A binder to this site had to cover apolar side chains, find partners for charged ones and pay for stripping water from exposed loop backbone, all with one small fold. The target was a RimJ/RimL family protein N-acetyltransferase from Nocardioides aurantiacus, and the binder was a 67-residue miniprotein with three helices. All structures and binding outcomes described here came from computation rather than experiment.

Target sequence: MADLDGVPWPPAPIRTPRLLLRRPAASDRDGVIELLCSEAATRYLGGPQSRADLSLTLPQGPTGRPGVFTIEANRQFVGTVSFDRRDASRPGHVRASGLEIEVSYAVLPDELGNGYGAEALAGALGWVAQVMPREPVVLCTQTANRASMRVAEQAGFLEVARFEEFDAEQWFGVRQPEGATA

Starting binder sequence: MTKEELKKYIKRLGEKFIDRKFKPEEKEEAKEVLDNFLKFVDKLPKGFSKRNPLTILRIGLMFPGKK

Here is the predicted structure of the unmutated complex.
Amino acid sequence: MADLDGVPWPPAPIRTPRLLLRRPAASDRDGVIELLCSEAATRYLGGPQSRADLSLTLPQGPTGRPGVFTIEANRQFVGTVSFDRRDASRPGHVRASGLEIEVSYAVLPDELGNGYGAEALAGALGWVAQVMPREPVVLCTQTANRASMRVAEQAGFLEVARFEEFDAEQWFGVRQPEGATA
Amino acid sequence: MTKEELKKYIKRLGEKFIDRKFKPEEKEEAKEVLDNFLKFVDKLPKGFSKRNPLTILRIGLMFPGKK
Repeated sequence: MADLDGVPWPPAPIRTPRLLLRRPAASDRDGVIELLCSEAATRYLGGPQSRADLSLTLPQGPTGRPGVFTIEANRQFVGTVSFDRRDASRPGHVRASGLEIEVSYAVLPDELGNGYGAEALAGALGWVAQVMPREPVVLCTQTANRASMRVAEQAGFLEVARFEEFDAEQWFGVRQPEGATA
Repeated sequence: MTKEELKKYIKRLGEKFIDRKFKPEEKEEAKEVLDNFLKFVDKLPKGFSKRNPLTILRIGLMFPGKK
């Protein structure tokens, strides 16, 4: 069951000054494998996987599930940004029921110096504010990942908690919907 | 946390994610992606517990879809 029920999917692609955020396509498979094999891209996530293993086992058909965008620059795969509901059993929530809209992104290391993560995140947040205007959006990242925390702060997330998960301290921030006040 | 505790946590969250996000006809293939990811977790070196694998699992799940 899709957890973004009522949101039209797929939307028209989201355009930013340098990027296109679009539905995943079969041609993204090589880029996704490269992303998952990259030590630099996965340093704070789970570490690099085997290219040989992924080439054999990763399915061929791209997902149609709501909330998943490919980030494209100059007609090239550069990463992904996605929205999912945060599982209520995890630490880190801004409401008792959990299931907040959580945004995640990852960018290929060759593109890390270009600011594409921050630009993609801003574009995606603009979209989610239009289609789910009353939902807070949350983001969780390791405190060791200072670049990720800076990107979140630049995108308007405010820190609301730190906690242990996966034996590492996590930074947890929220971007409130328009009209919410403290 | 031990490697076994990590695998159980990832498996539980991964299965709930798959049940929420995938159509019934996609779930078998999505569970295969999760199973292969858990094999990768088995191969992680000492110190792996300081990582947050859920994002990379979900990136791998960009591919179970239209066959």

Each step mutated the running best, initially the starting binder, and was compared with it. Mutations always refer to the binder.

## Step 1: F40V/K50Y

F40V/K50Y was predicted to impair binding. In binder helix 2, Phe40 had lain against target Pro48 and Gln49, but the smaller valine reached only Gln49. In the following loop, Lys50 had made backbone hydrogen bonds to target Gln142 and Phe166, whereas tyrosine rested on Gly46. Either loss could have been responsible, and neither mutation was kept.

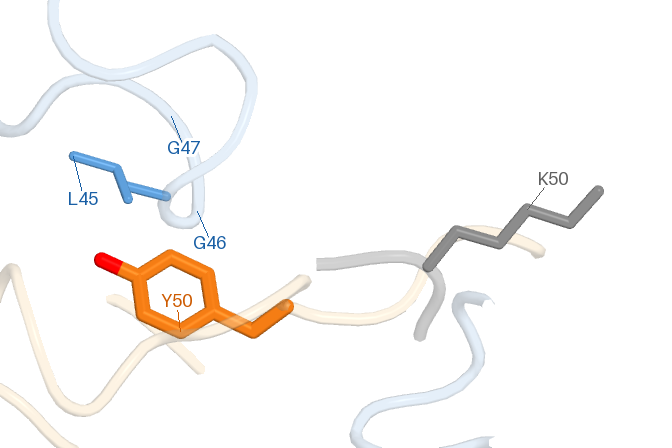
K50Y beside target Leu45, Gly46 and Gly47, with the old binder overlaid on the new pose, the old side chain gray, the new one orange and target residues blue. Here and below, any dashes link polar atoms that lie close in one sampled model; the text follows the consensus of the predictions, so the two can differ.

## Step 2: F40L/K50N/R58K

Computed binding went down with F40L/K50N/R58K, and the set was discarded. Leu40 exchanged target Pro48 for Asp53, and Asn50 touched Asp167 without the former backbone bonds. In helix 3, Arg58 had formed salt bridges with target Asp84 and Glu102, of which lysine kept only the first. The three effects could not be separated.

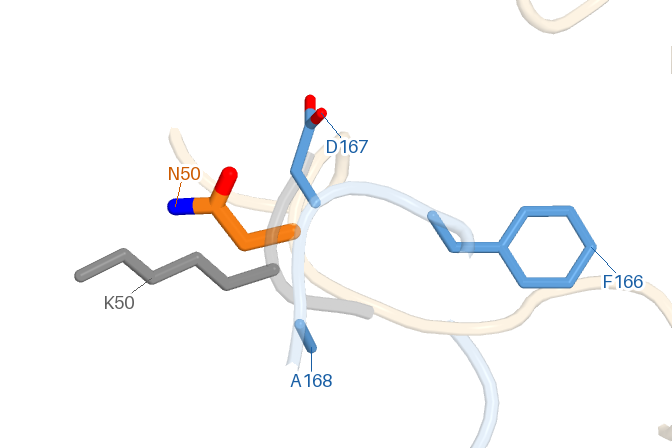
K50N with target Phe166, Asp167 and Ala168.

## Step 3: E29D/R51K/P64Q

E29D/R51K/P64Q left predicted binding about the same and was not adopted. The shorter Asp29 in helix 2 lost target Pro59, while Lys51 stayed on Gly46 and added Arg43. Gln64 also left Pro59, but took over the backbone hydrogen bond to target Gly61 from binder Gly65. Small gains and losses may have cancelled.

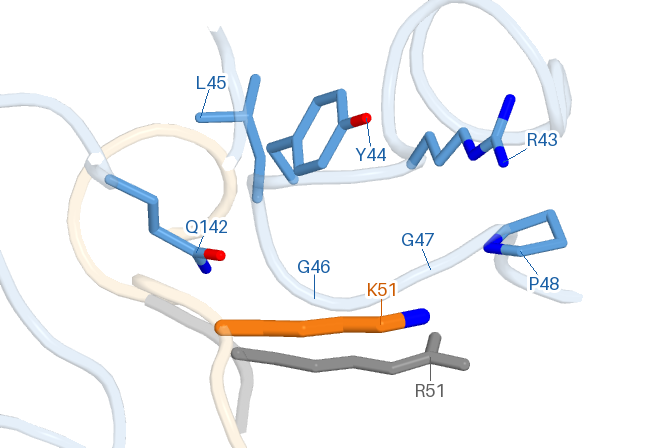
R51K near target Arg43 through Pro48 and Gln142.

## Step 4: F37Y/L54A

F37Y/L54A was expected to reduce affinity greatly and was rejected. Tyr37 met target Gln49 just as phenylalanine had. Leu54, in helix 3, had packed against target Phe166 and Arg90, whereas alanine only grazed Phe166. Lost apolar burial was the likelier cause, although a cost from the new tyrosine hydroxyl could not be excluded.

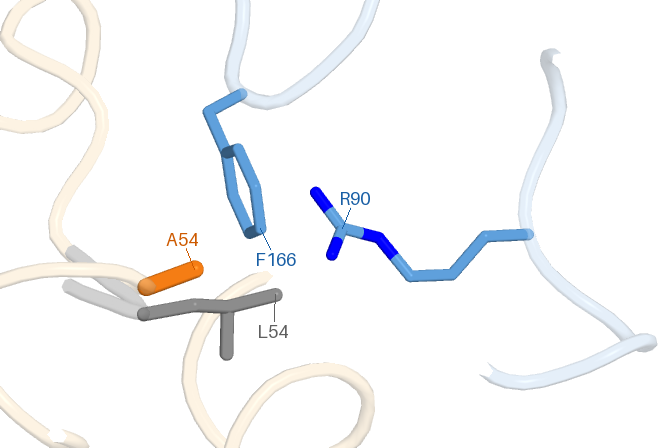
L54A facing target Arg90 and Phe166.

## Step 5: E29A/F40Q/I59G

With E29A/F40Q/I59G, computed binding went down sharply, so the running best stood. Ala29 lost target Pro59, and Gln40 made only glancing contacts. Ile59 had nestled against target Leu35, Leu36 and Thr80. Glycine probably left that hydrophobic patch uncovered, and its flexibility may also have loosened helix 3.

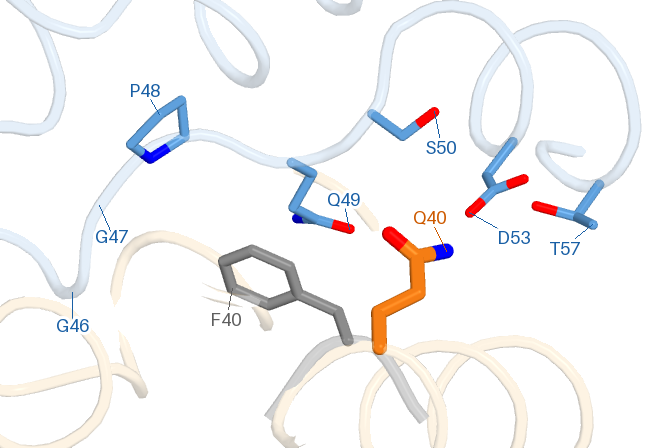
F40Q alongside target Pro48, Gln49, Ser50 and Asp53.

## Step 6: N52V/M62S

N52V/M62S was predicted to diminish binding severely and was dropped. The loop residue Asn52 had leaned on target Phe166, which valine scarcely reached. At the end of helix 3, Met62 had filled a pocket lined by target Pro24, Val32, Val68 and Thr80. The small, polar serine retained only Val68, presumably leaving much of the pocket empty.

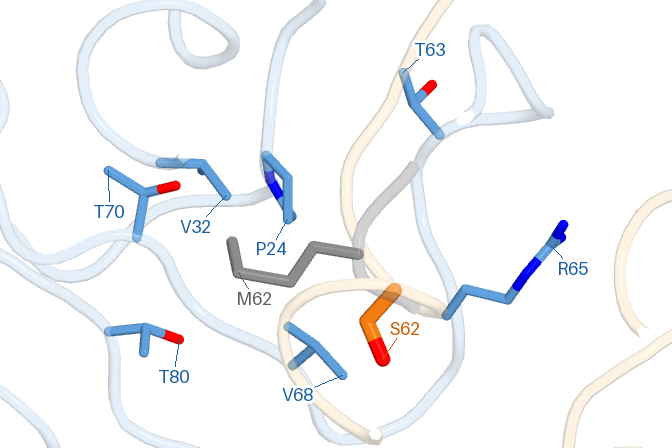
M62S among target Pro24, Val32, Val68 and Thr80.

## Step 7: F40E/R58L

A large reduction in affinity was expected from F40E/R58L, which was also set aside. Glu40 gave up the ring's packing and brought negative charge close to target Asp53. Leu58 kept its backbone hydrogen bond to target Arg65 but could not pair with Asp84 or Glu102. Both mutations thus plausibly worsened the charge match.

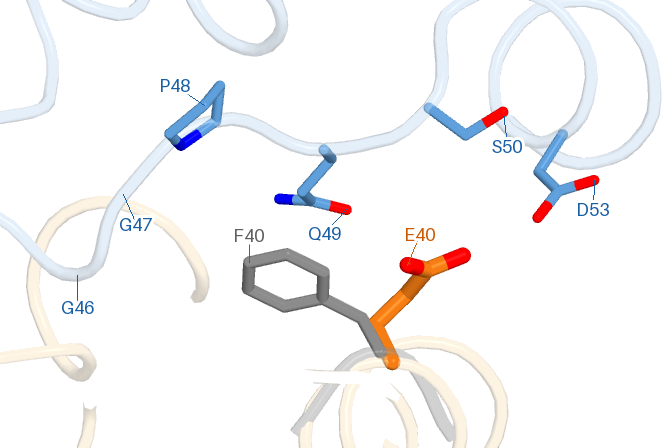
F40E near target Pro48, Gln49 and Asp53.

## Step 8: N52V/M62R

N52V/M62R was predicted to impair binding heavily and was not kept. Val52 again made only marginal contacts. Arg62 preserved the backbone bond to target Thr63 but, like serine, touched only Val68 of the pocket, suggesting that length could not substitute for apolar character. Since both substitutions of Met62 came with N52V, the valine might have shared the blame.

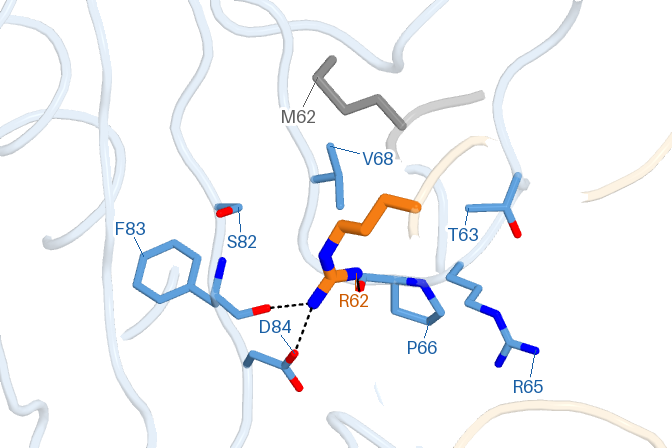
M62R with target Thr63, Arg65, Val68 and Asp84.

## Step 9: L6E/F40M

Computed binding went down for L6E/F40M, leaving the running best unchanged. In helix 1, Glu6 still touched target Phe166, but set a carboxylate where leucine had offered hydrocarbon. Met40 reached target Gln49, Asp53 and Leu54 yet missed Pro48, as had every replacement of Phe40. A flat aromatic face may have suited that proline ring better.

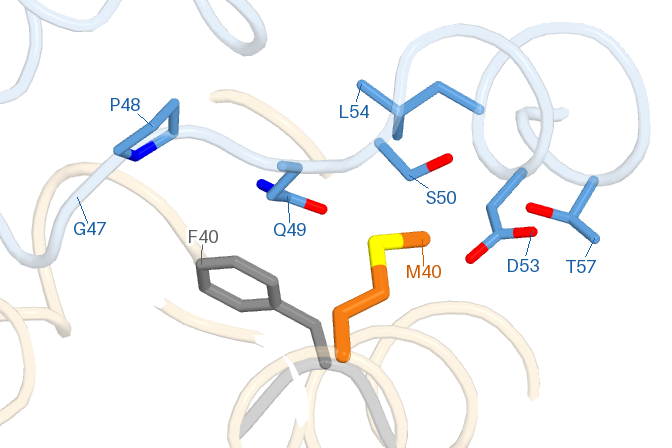
F40M beside target Pro48, Gln49, Asp53 and Leu54.

## Step 10: M1Y/N36Y/P64L

M1Y/N36Y/P64L was predicted to diminish binding and was discarded. The N-terminal Tyr1 added packing on target Phe166 and Asp167, and Tyr36 in helix 2 extended from target Thr57 to Asp53 and Leu54. Leu64 traded contact with target Pro59 for a backbone bond to Gly61. These mostly broader contacts did not explain the decline.

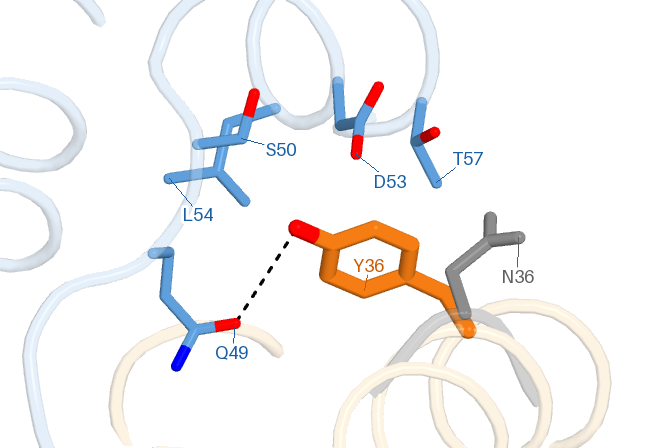
N36Y against target Asp53, Leu54 and Thr57.

## Step 11: R58K/P64A

R58K/P64A was predicted to improve binding and became the running best. Lys58 lost target Glu102, but packed on Asp84, kept that salt bridge and no longer sat near the like-charged Arg90. Ala64 left target Pro59 and formed a backbone bond with Gly61; unlike proline, it had an amide hydrogen to donate. Binder Glu26 also gained hydrogen bonds to target Thr63 and Gly64.

Neither mutation could take sole credit. Both R58K and the Gly61 bond from position 64 had appeared earlier, in other combinations, without a predicted gain.

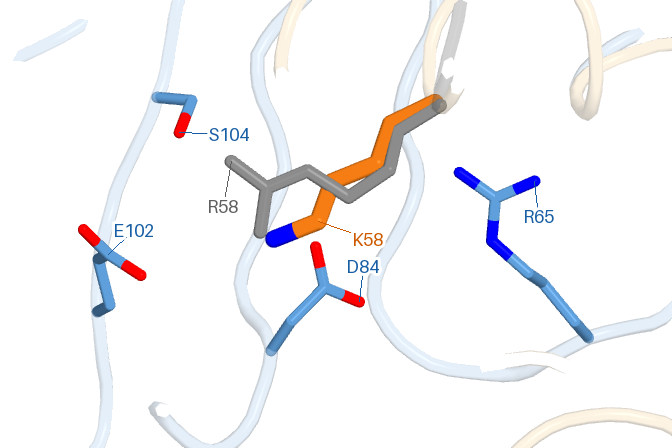
R58K with target Arg65, Asp84, Glu102 and Ser104.

## Step 12: K21F/F48Y/G60Q

Expected affinity barely moved with K21F/F48Y/G60Q, so the running best was retained. In helix 1, Phe21 replaced lysine's salt bridges to target Asp3 and Asp84 with packing on those residues and Arg85. Tyr48 lost the loop's contact with target Gly47, while Gln60 in helix 3 gained Leu36 and a hydrogen bond to Gln49. The new interactions may have offset the old.

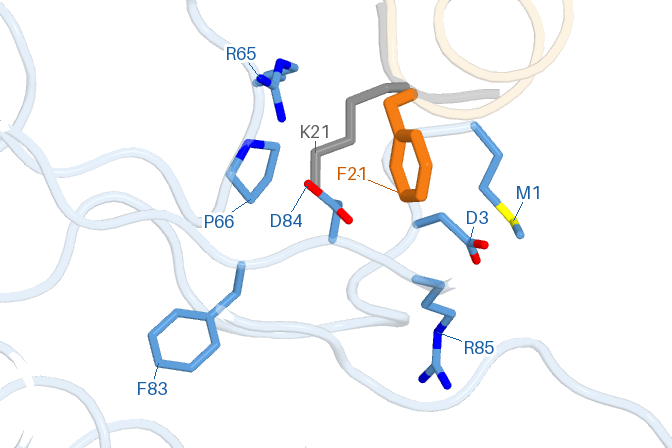
K21F near target Asp3, Arg65, Asp84 and Arg85.

## Step 13: K21F/P53G

K21F/P53G made no appreciable difference to computed binding and was not carried forward. Phe21 repeated its exchange of salt bridges for packing. At the start of helix 3, Gly53 largely gave up proline's contact with target Phe166, while binder Lys58 regained target Glu102. Two neutral results suggested that the charge of Lys21 was replaceable.

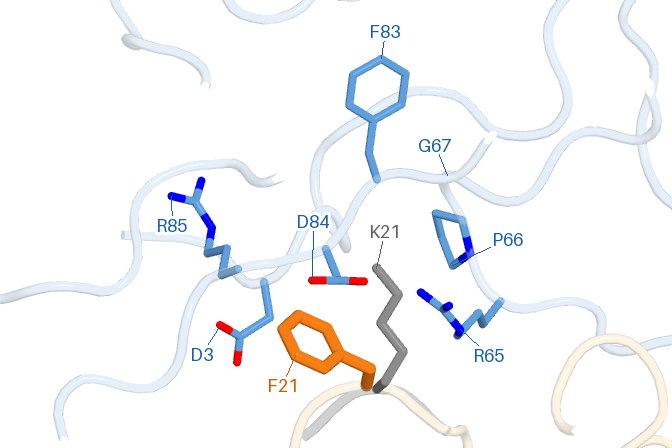
K21F beside target Asp3, Pro66, Asp84 and Arg85.

## Step 14: L44V/R51I

Predicted binding held steady with L44V/R51I, and the pair was left behind. Both positions lay in the loop before helix 3. Val44 only brushed target Gly46, as leucine had, and Ile51 packed on Gly46, as arginine had. Position 51 apparently did not need a positive charge.

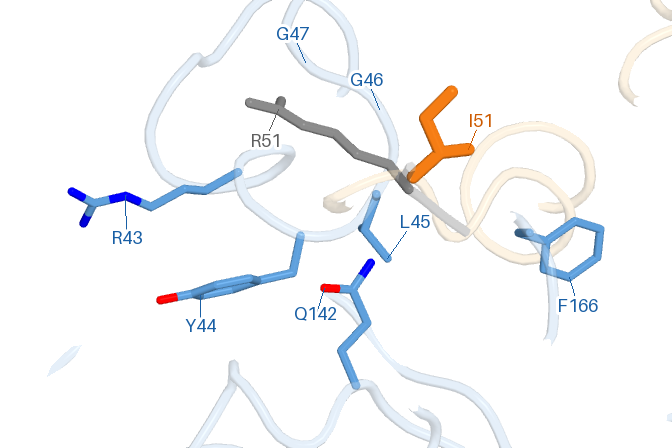
R51I by target Arg43 through Gly47, Gln142 and Phe166.

## Step 15: F48H/R51G/I56N

F48H/R51G/I56N was expected to enhance affinity and became the running best. His48 loosened the contact with target Gly47, and Gly51 exchanged packing on Gly46 for a backbone hydrogen bond to Gln170. In helix 3, Ile56 had packed on target Leu36, Thr42 and Leu45. Asparagine kept Leu45 and added hydrogen bonds to Gln49 and the backbone of Leu45 and Gly47. Its amide plausibly satisfied loop groups that hydrocarbon could only cover, although its contribution was not isolated.

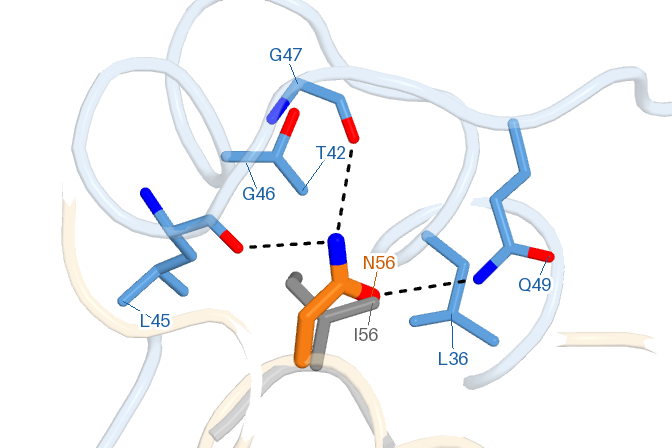
I56N among target Leu36, Thr42, Leu45, Gly47 and Gln49.

## Step 16: L6Y/N56L

L6Y/N56L was predicted to impair binding and was rejected. Tyr6 stayed on target Phe166. Leu56 restored isoleucine-like packing on target Leu36, Thr42, Leu45 and Gly46 but lost the asparagine's hydrogen bonds. This supported a preference for an amide there, though L6Y might also have carried a cost.

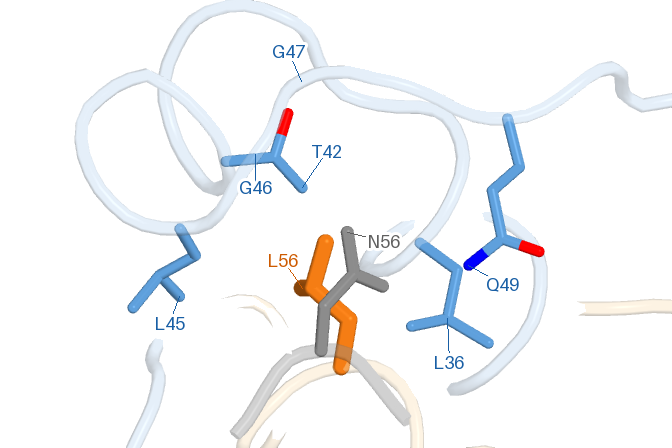
N56L with target Leu36, Thr42, Leu45, Gly46 and Gln49.

## The resulting interface

The best design overall came from step 15 and carried F48H/R51G/I56N/R58K/P64A. It was predicted to bind better than the starting binder, with a confidently modelled interface.

Final binder sequence: MTKEELKKYIKRLGEKFIDRKFKPEEKEEAKEVLDNFLKFVDKLPKGHSKGNPLTNLKIGLMFAGKK

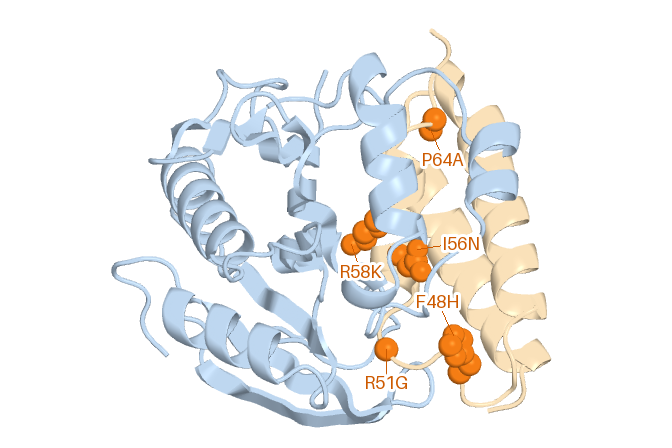
The final complex, with the target pale blue, the binder pale orange and side chains that differ from the start as orange spheres.

Because mutations always came in groups, the preferences of individual positions remained inferences. The predictions favored a hydrophobic core on binder helix 3: Leu54 against target Phe166 and Arg90, Ile59 against Leu35 and Leu36, and Met62 in the pocket around Val32 and Val68. They also favored keeping the aromatic binder Phe40 on target Pro48 and the aliphatic Leu6 on Phe166.

Around that core, the models preferred matched polar groups: an amide at binder position 56 for the target loop from Leu45 to Gln49, a positive charge at 58 for target Asp84, and alanine at 64 with its backbone bonded to target Gly61. Binder positions 21 and 51 tolerated varied chemistry. The changes to avoid, by these predictions, were shrinking the hydrophobic anchors, putting a polar or charged group in the Met62 pocket, removing the charge at 58 and placing an acid beside target Asp53.